Scientist: This site mixes exposed hydrophobic side chains with charged ones across helices and strands. How does a nanobody cover the greasy parts while accommodating the charges? The target is a SEC-C domain-containing protein.

Target sequence: MKEANLCPCGSGKMYAQCCELYHKNYNAPTCETLMRSRYSAFVFGLIDYLYETTHPSHRTKKLKEEITFTCKGLAWTKLEVLETWQGGENDKVGKVSFRASYVQDGHEGLHGEHSRFKRYGKAWMYVDGEVKGE

Starting nanobody: QVQLVQSGGGLVQAGGSLRLSCAASVRLFIFYGMGWYRQAPGKQRELVADILAPGKPDYADSGKGRFTISRDNAKNTVYLQMNRLKPEDTAVYYCHALRRFLGRIEAWGQGTQVTVSS

This is the structural model for those sequences.
Amino acid sequence: MKEANLCPCGSGKMYAQCCELYHKNYNAPTCETLMRSRYSAFVFGLIDYLYETTHPSHRTKKLKEEITFTCKGLAWTKLEVLETWQGGENDKVGKVSFRASYVQDGHEGLHGEHSRFKRYGKAWMYVDGEVKGE
Amino acid sequence: QVQLVQSGGGLVQAGGSLRLSCAASVRLFIFYGMGWYRQAPGKQRELVADILAPGKPDYADSGKGRFTISRDNAKNTVYLQMNRLKPEDTAVYYCHALRRFLGRIEAWGQGTQVTVSS
Repeated sequence: MKEANLCPCGSGKMYAQCCELYHKNYNAPTCETLMRSRYSAFVFGLIDYLYETTHPSHRTKKLKEEITFTCKGLAWTKLEVLETWQGGENDKVGKVSFRASYVQDGHEGLHGEHSRFKRYGKAWMYVDGEVKGE
Repeated sequence: QVQLVQSGGGLVQAGGSLRLSCAASVRLFIFYGMGWYRQAPGKQRELVADILAPGKPDYADSGKGRFTISRDNAKNTVYLQMNRLKPEDTAVYYCHALRRFLGRIEAWGQGTQVTVSS
């Protein structure tokens, strides 16, 4: 199995059988799945997916510009999901703690975050996150 | 945490100039929107100028044409150049940092007094 086709989210699955499904259908069933799919969307620069999976209460007029700027300014290299609280298929709220490794301007860094998620209708949406180390 | 250390300010006669500086102790500075606010005695804190991430400088009417905000991303520093100062510009000036993406972070500098004498 060639690594070039593996999902960037670190699930061990091929992209086509992992995050691509959610990138096409906008239907991640859990907070963890949504978070992994958003990470992969940052890797591939899927601006619309990132916008549409942000909870509407947090969609600013500048959000698409911010997403685009981030995708261009960071190269994500590894994702580690640390913990989840609720956020299952039958829940309406959830939280995910993760660490993501990146390269920015030739320098390695680490972004830790405790992220909040809520359903909007049936869909899981990212609300915001508390930075837990950089 | 995020620390914003301000420098500059002081007493100046009307018509004079001052440059305020604010150094941020952060990683990923380019993703922070930076701004300057001011608060005169008995008034609410008000925006003076900001430069968002991404974004261009934007100015409140009170300083438009006289004030210039700029940032040096290599030094993690934002500046406010204030020209043709008026007594009405007398206030405590605060540096502000906001990153809304990649986790929300907001921080304020300690404030610096600007006093413009007539």

Colleague: Every structure and outcome here is computed, not measured. Numbering is sequential along each chain, rather than by an antibody scheme. Initially, the binder's CDR1 and CDR3 supply most of the hydrophobic contact, while CDR2 touches a target helix.

Scientist: The first round changes arginine 27 to tyrosine and leucine 28 to tyrosine in CDR1, and leucine 102 to glutamate in CDR3. What happens?

Colleague: Predicted binding is sharply reduced, with no reliable pose. Binder Leu28 had rested against target Tyr102 and Gln104, and binder Leu102 against target Thr70, Leu74 and Trp76. Burying a charge there could be costly, but the tyrosines may share the blame.

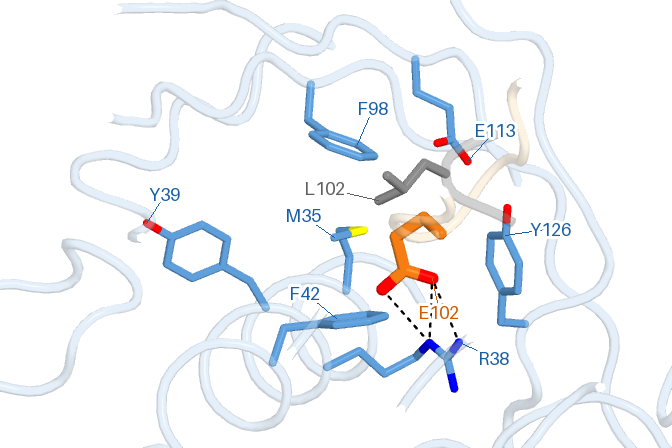
Leucine 102 to glutamate, with target Arg38, Phe42 and Glu113; in close-ups, old side chains are gray, new ones orange and target residues blue. Only one of the repeated predictions is pictured each time, with dashes for its possible hydrogen bonds; the discussion ignores those that don't recur across predictions.

Scientist: What about glycine 33 to arginine, alanine 53 to glycine and arginine 104 to threonine, one in each CDR?

Colleague: The modelled interaction gets stronger, and this becomes the incumbent. Thr104 keeps the backbone hydrogen bond to target Gly129, and Gly53 makes little contact. Arg33 approaches target Lys62, a like charge, but binder Asp50 and Lys56 gain salt bridges to target Lys62 and Glu65, respectively. No mutation earns the credit alone.

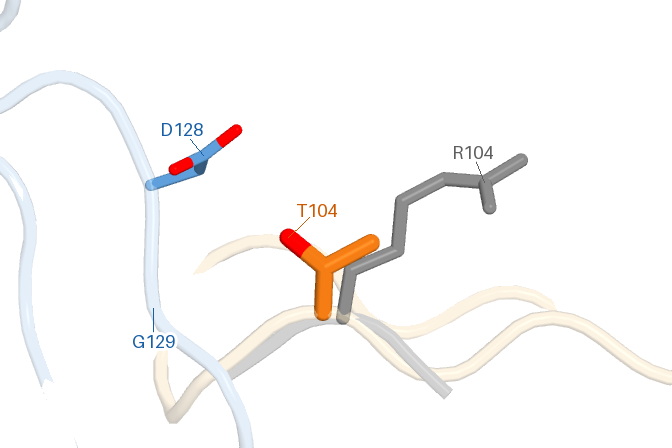
Arginine 104 to threonine, with target Asp128 and Gly129.

Scientist: And leucine 102 to methionine?

Colleague: It comes out ahead in the prediction and is kept. Met102 retains target Leu74 and Trp76, trading Thr70 for His111. A flexible, unbranched hydrophobic chain may fit this patch better.

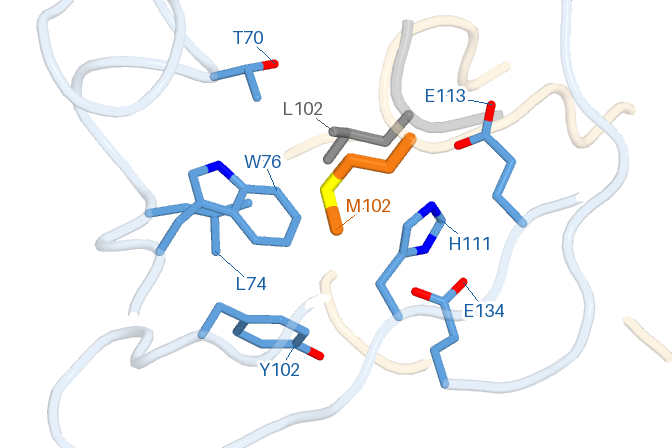
Leucine 102 to methionine, with target Leu74, Trp76 and His111.

Scientist: Proline 54 to valine, in CDR2?

Colleague: That underperforms badly in silico. Both side chains touch target Phe69, but binder Phe31 loses target Phe69 and Gly73. Proline's rigidity may help hold the neighboring loops in place.

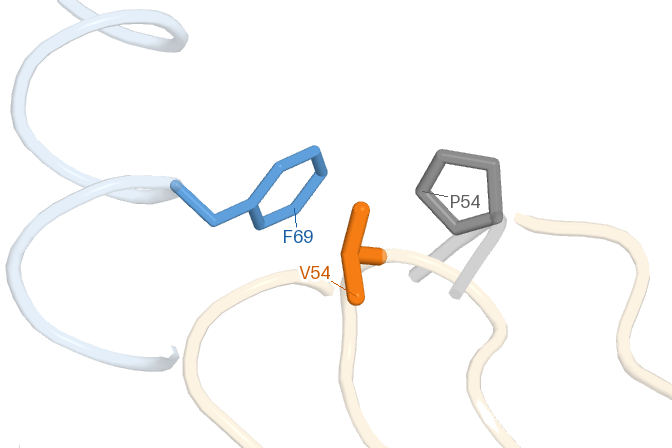
Proline 54 to valine, with target Phe69.

Scientist: Does arginine 100 to lysine, in CDR3, matter?

Colleague: Predicted binding is essentially unchanged, so the incumbent stays. Either side chain only grazes target Thr60 and Tyr126, suggesting a peripheral position, although binder Arg33 loses a salt bridge to target Glu66.

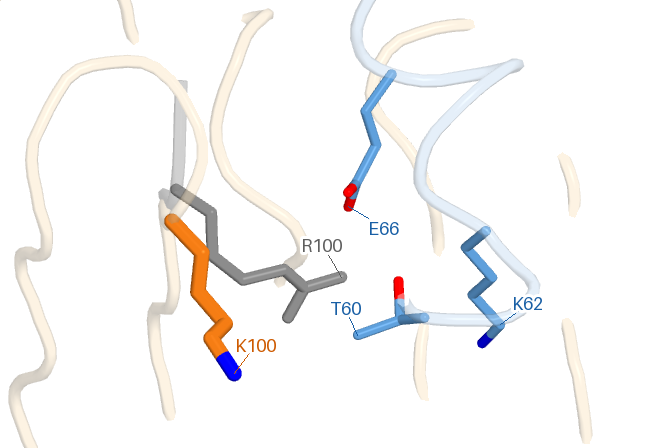
Arginine 100 to lysine, with target Thr60, Lys62 and Glu66.

Scientist: Take arginine 33 to leucine, aspartate 58 to leucine and glycine 103 to asparagine together.

Colleague: They are predicted to be very damaging, leaving no dependable pose. In the incumbent, Arg33 pairs with target Glu65 and Glu66, Asp58 with target Lys62, and Gly103's backbone bonds to target Glu113. Leucines cannot replace those charge pairs, and asparagine may crowd the backbone.

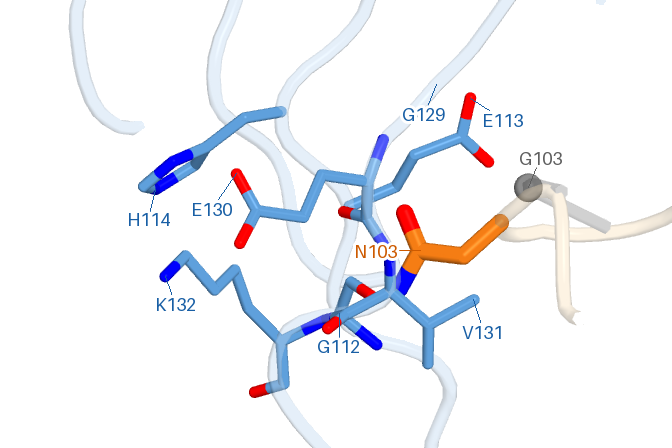
Glycine 103 to asparagine, overlaid on the earlier pose, with target Glu113, Gly129 and Val131.

Scientist: How do leucine 52 to threonine, in CDR2, and threonine 104 to valine fare?

Colleague: The modelled interaction gets much weaker. Leu52 lay across target Glu65, Glu66 and Phe69; Thr52 touches Lys62 instead, and binder Asp58 loses its salt bridge to that lysine. Val104 keeps the backbone bond and adds contact with target Asp128, so I suspect the CDR2 mutation more.

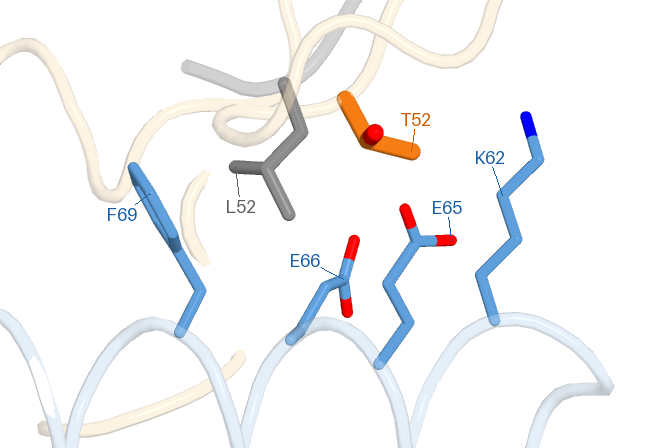
Leucine 52 to threonine, with target Lys62, Glu65, Glu66 and Phe69.

Scientist: Arginine 27 to glycine with arginine 100 to glutamine?

Colleague: The pair is predicted to be tolerated, without displacing the incumbent. Position 27 gives up a hydrogen bond to target Glu134's backbone, Gln100 remains peripheral, and binder Thr104 gains a bond to target Gly129. Neither arginine looks essential.

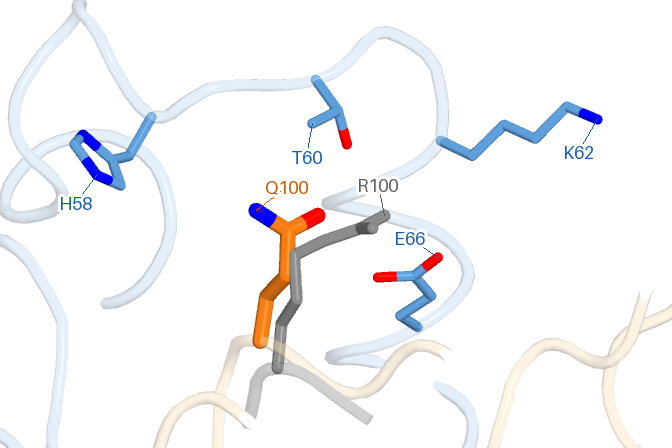
Arginine 100 to glutamine, with target His58, Thr60, Lys62 and Glu66.

Scientist: Suppose arginine 27 to glycine comes with leucine 28 to isoleucine and arginine 100 to lysine.

Colleague: That falls behind in the prediction. Ile28 keeps target Tyr102 but trades Gln104 for Glu134, and binder Phe31 loses target Phe69 and Gly73. The other mutations were tolerated earlier, which suggests that isoleucine's branching near the backbone unsettles CDR1.

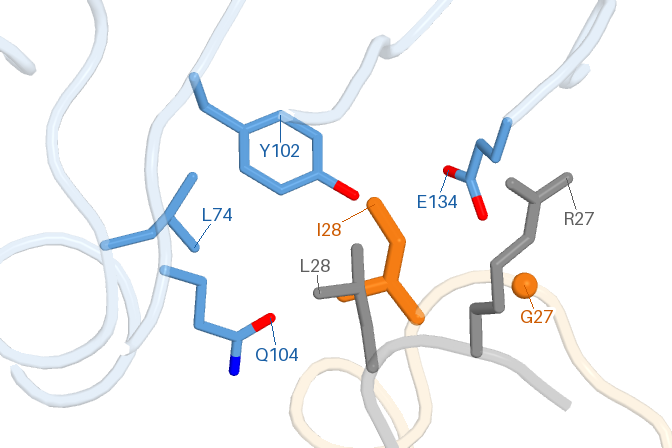
Leucine 28 to isoleucine and arginine 27 to glycine, with target Tyr102, Gln104 and Glu134.

Scientist: What does phenylalanine 101 to histidine do in CDR3?

Colleague: Predicted binding is improved, making this the incumbent. His101 gives up target Phe42 but still sits against Glu66, Ile67 and Thr70, and now hydrogen-bonds to that threonine. A polar ring plausibly suits this partly polar helix face.

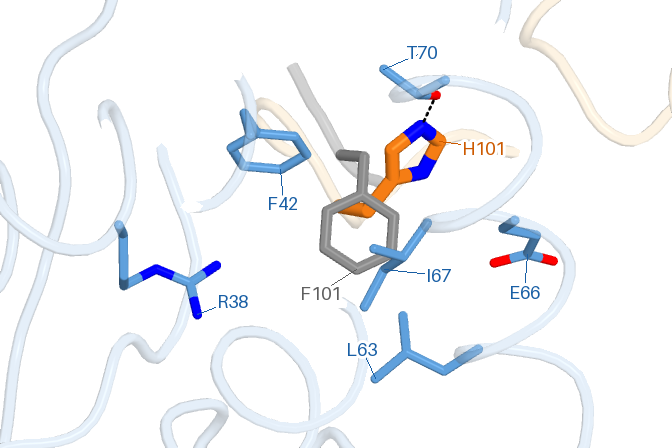
Phenylalanine 101 to histidine, with target Phe42, Glu66, Ile67 and Thr70.

Scientist: Arginine 33 to phenylalanine, plus glycine 53 to lysine?

Colleague: Together they underperform by a wide margin in silico. Phe33 touches target Lys62 and Glu66 but cannot form arginine's salt bridge. Lys53 settles against target Phe69, which binder Pro54 loses. Either the missing charge pair or crowding in CDR2 could be responsible.

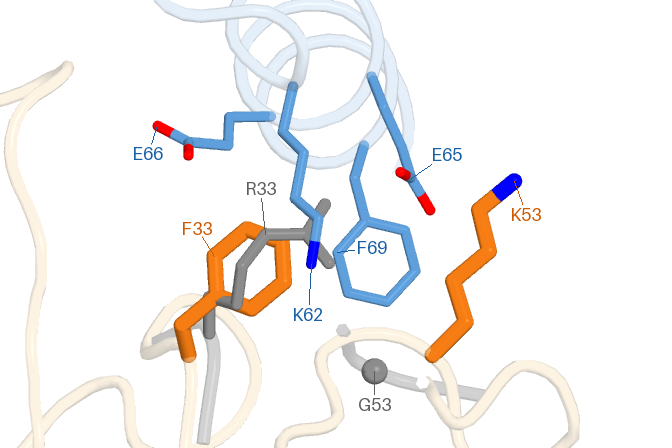
Arginine 33 to phenylalanine and glycine 53 to lysine, with target Lys62, Glu66 and Phe69.

Scientist: And glycine 103 to tyrosine alone?

Colleague: It is predicted to be severely damaging, and no convincing pose emerges. Gly103's backbone bonded to target Glu113 and Tyr126. That close approach probably leaves little room for a side chain, consistent with the earlier asparagine variant.

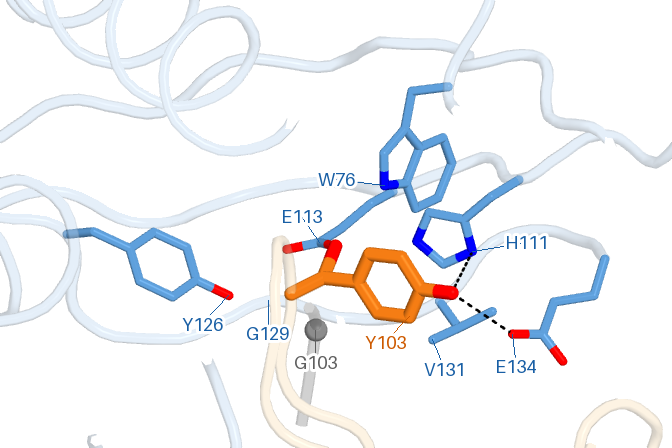
Glycine 103 to tyrosine, with target Trp76, Glu113 and Tyr126.

Scientist: What if the charge is reversed, arginine 33 to glutamate?

Colleague: The modelled interaction gets weaker. Glu33 pairs with target Lys62 but sits near the like-charged Glu66, formerly arginine's partner, and binder Asp58 loses its bridge to Lys62. The new pairing apparently fails to repay those costs.

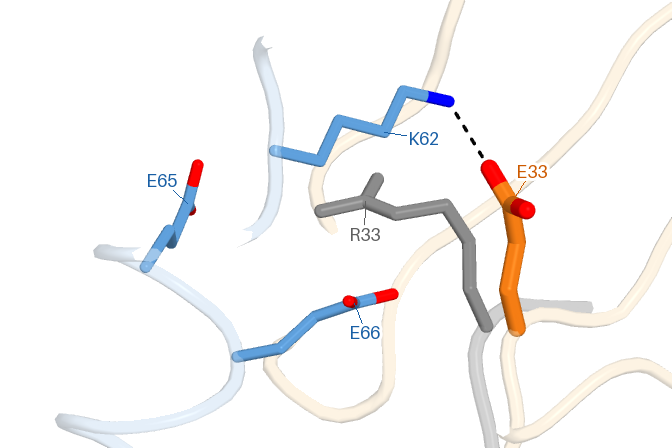
Arginine 33 to glutamate, with target Lys62, Glu65 and Glu66.

Scientist: Consider leucine 28 to arginine and phenylalanine 31 to methionine, with isoleucine 105 to tyrosine in CDR3.

Colleague: Predicted binding is greatly reduced, and the pose is uncertain. Leu28 contacted target Tyr102 and Gln104, Phe31 spanned target Phe69, Thr70, Gly73, Leu74 and Gln104, and Ile105 met target Val131. Reshaping these hydrophobic contacts at once may spoil the fit, though no single culprit is identifiable.

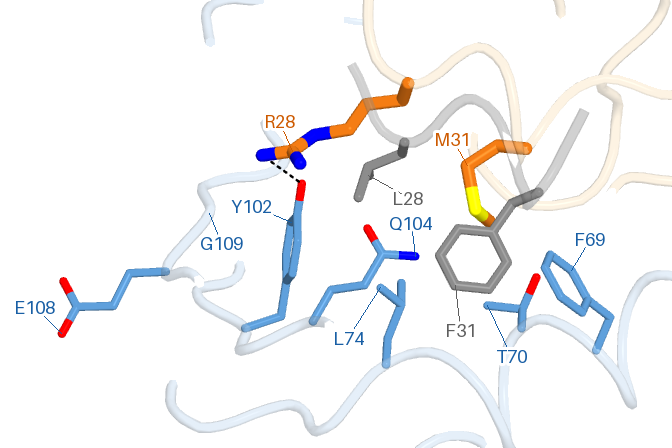
Leucine 28 to arginine and phenylalanine 31 to methionine, with target Phe69, Leu74 and Tyr102.

Scientist: Arginine 27 to tyrosine, arginine 33 to aspartate and histidine 101 to glutamate?

Colleague: This comes out far behind in the prediction, without a trustworthy pose. Arg27 had bonded to target Glu134, while Arg33 and His101 both adjoined target Glu66. Placing acids beside that glutamate would plausibly cause repulsion.

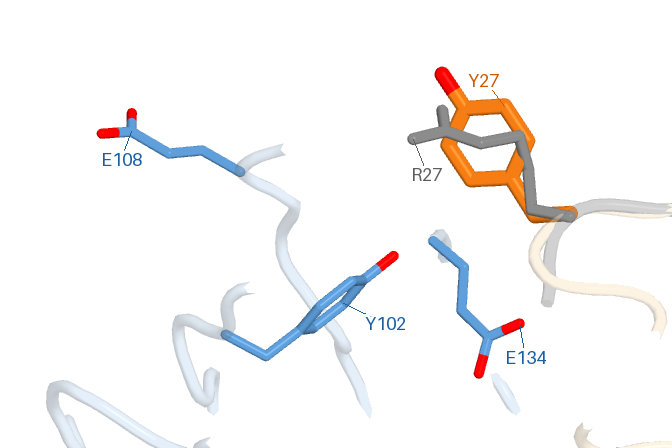
Arginine 27 to tyrosine, overlaid on the earlier pose, with target Tyr102, Glu108 and Glu134.

Scientist: How about isoleucine 30 to glutamine, in CDR1, with arginine 100 to leucine?

Colleague: The combination outperforms the incumbent in silico and replaces it. Gln30 touches target Phe69 as isoleucine did, and Leu100 remains marginal, so their own contacts don't explain the gain. Elsewhere, binder Arg33 gains a hydrogen bond to target Thr60 and sheds its close charge encounter with Lys62, which may help.

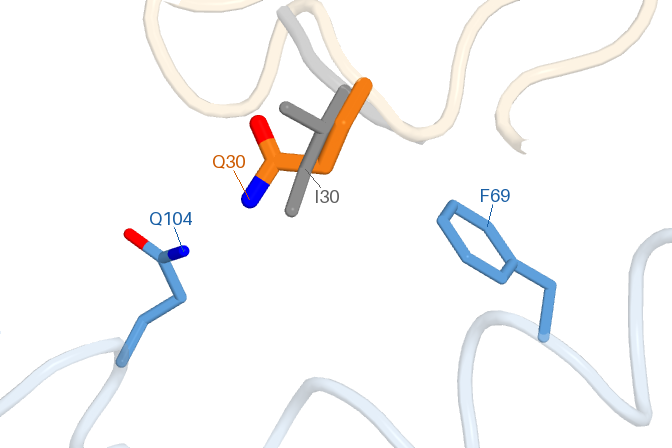
Isoleucine 30 to glutamine, with target Phe69 and Gln104.

Scientist: Arginine 33 to histidine, glycine 103 to asparagine and threonine 104 to lysine?

Colleague: Predicted binding is drastically reduced, with no credible placement. The incumbent's Arg33 engages target Thr60 and Glu66, while Gly103 and Thr104 bond to the target's strands, including Glu113 and Gly129. Crowding at binder position 103 is again a suspect, though not isolated here.

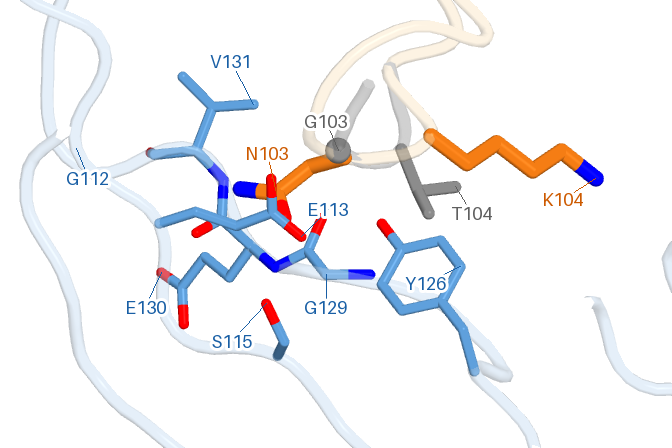
Glycine 103 to asparagine and threonine 104 to lysine, overlaid on the earlier pose, with target Glu113, Tyr126 and Gly129.

Scientist: And arginine 33 to isoleucine with lysine 56 to threonine, in CDR2?

Colleague: The modelled interaction gets weaker. Ile33 touches target Lys62 and Glu66 without arginine's polar bonds, Thr56 exchanges a salt bridge to target Glu65 for a hydrogen bond, and binder Asp58 loses its bridge to Lys62. This helix seems to prefer charged partners.

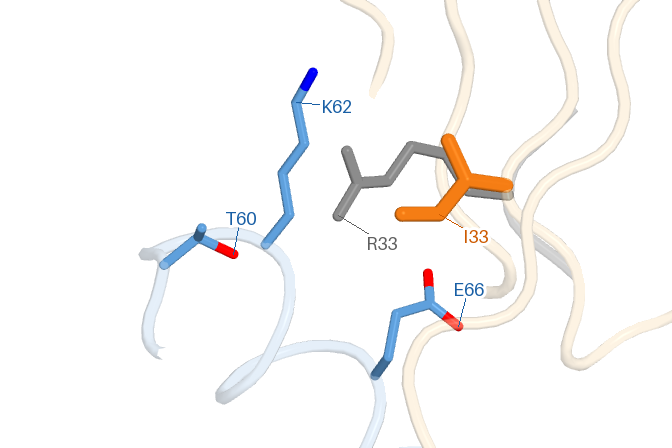
Arginine 33 to isoleucine, with target Thr60, Lys62 and Glu66.

Scientist: Which design is best overall?

Colleague: The one carrying Gln30, Arg33, Gly53, Leu100, His101, Met102 and Thr104. Its predicted binding is far better than the starting design's, with a confidently modelled interface.

Final nanobody: QVQLVQSGGGLVQAGGSLRLSCAASVRLFQFYRMGWYRQAPGKQRELVADILGPGKPDYADSGKGRFTISRDNAKNTVYLQMNRLKPEDTAVYYCHALRLHMGTIEAWGQGTQVTVSS

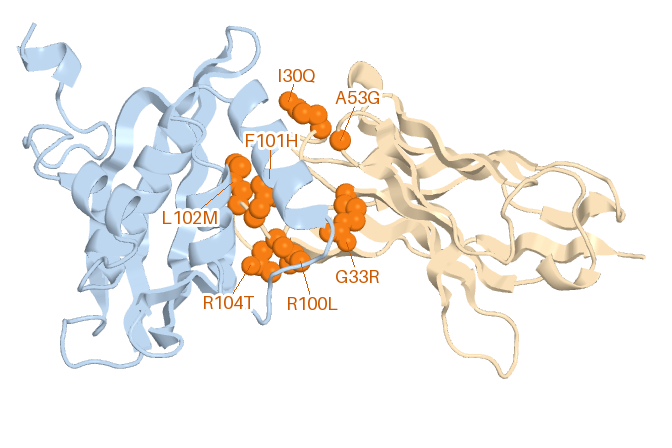
The whole final complex, with the target pale blue, the binder pale orange and side chains that differ from the start as orange spheres.

Scientist: So what does this target want from a binder?

Colleague: The predictions favor complementary charges along its helix: binder Arg33 for target Glu66, Lys56 for Glu65, and Asp50 and Asp58 for Lys62. They favor hydrophobic cover nearby, with binder Phe31 and Pro54 on target Phe69, Leu52 along the helix, Leu28 on target Tyr102, and Ile105 on target Val131. In CDR3, they favor a hydrogen-bonding ring at 101 for target Thr70, flexible Met102 against target Leu74 and Trp76, and backbone bonds from Gly103 and Thr104 to the strands. Binder position 100 is permissive, and Arg27 appears dispensable. They disfavor bulk at 103, valine in place of Pro54, acids beside target Glu66, and stripping away the salt bridges, though several of these lessons rest on combined mutations.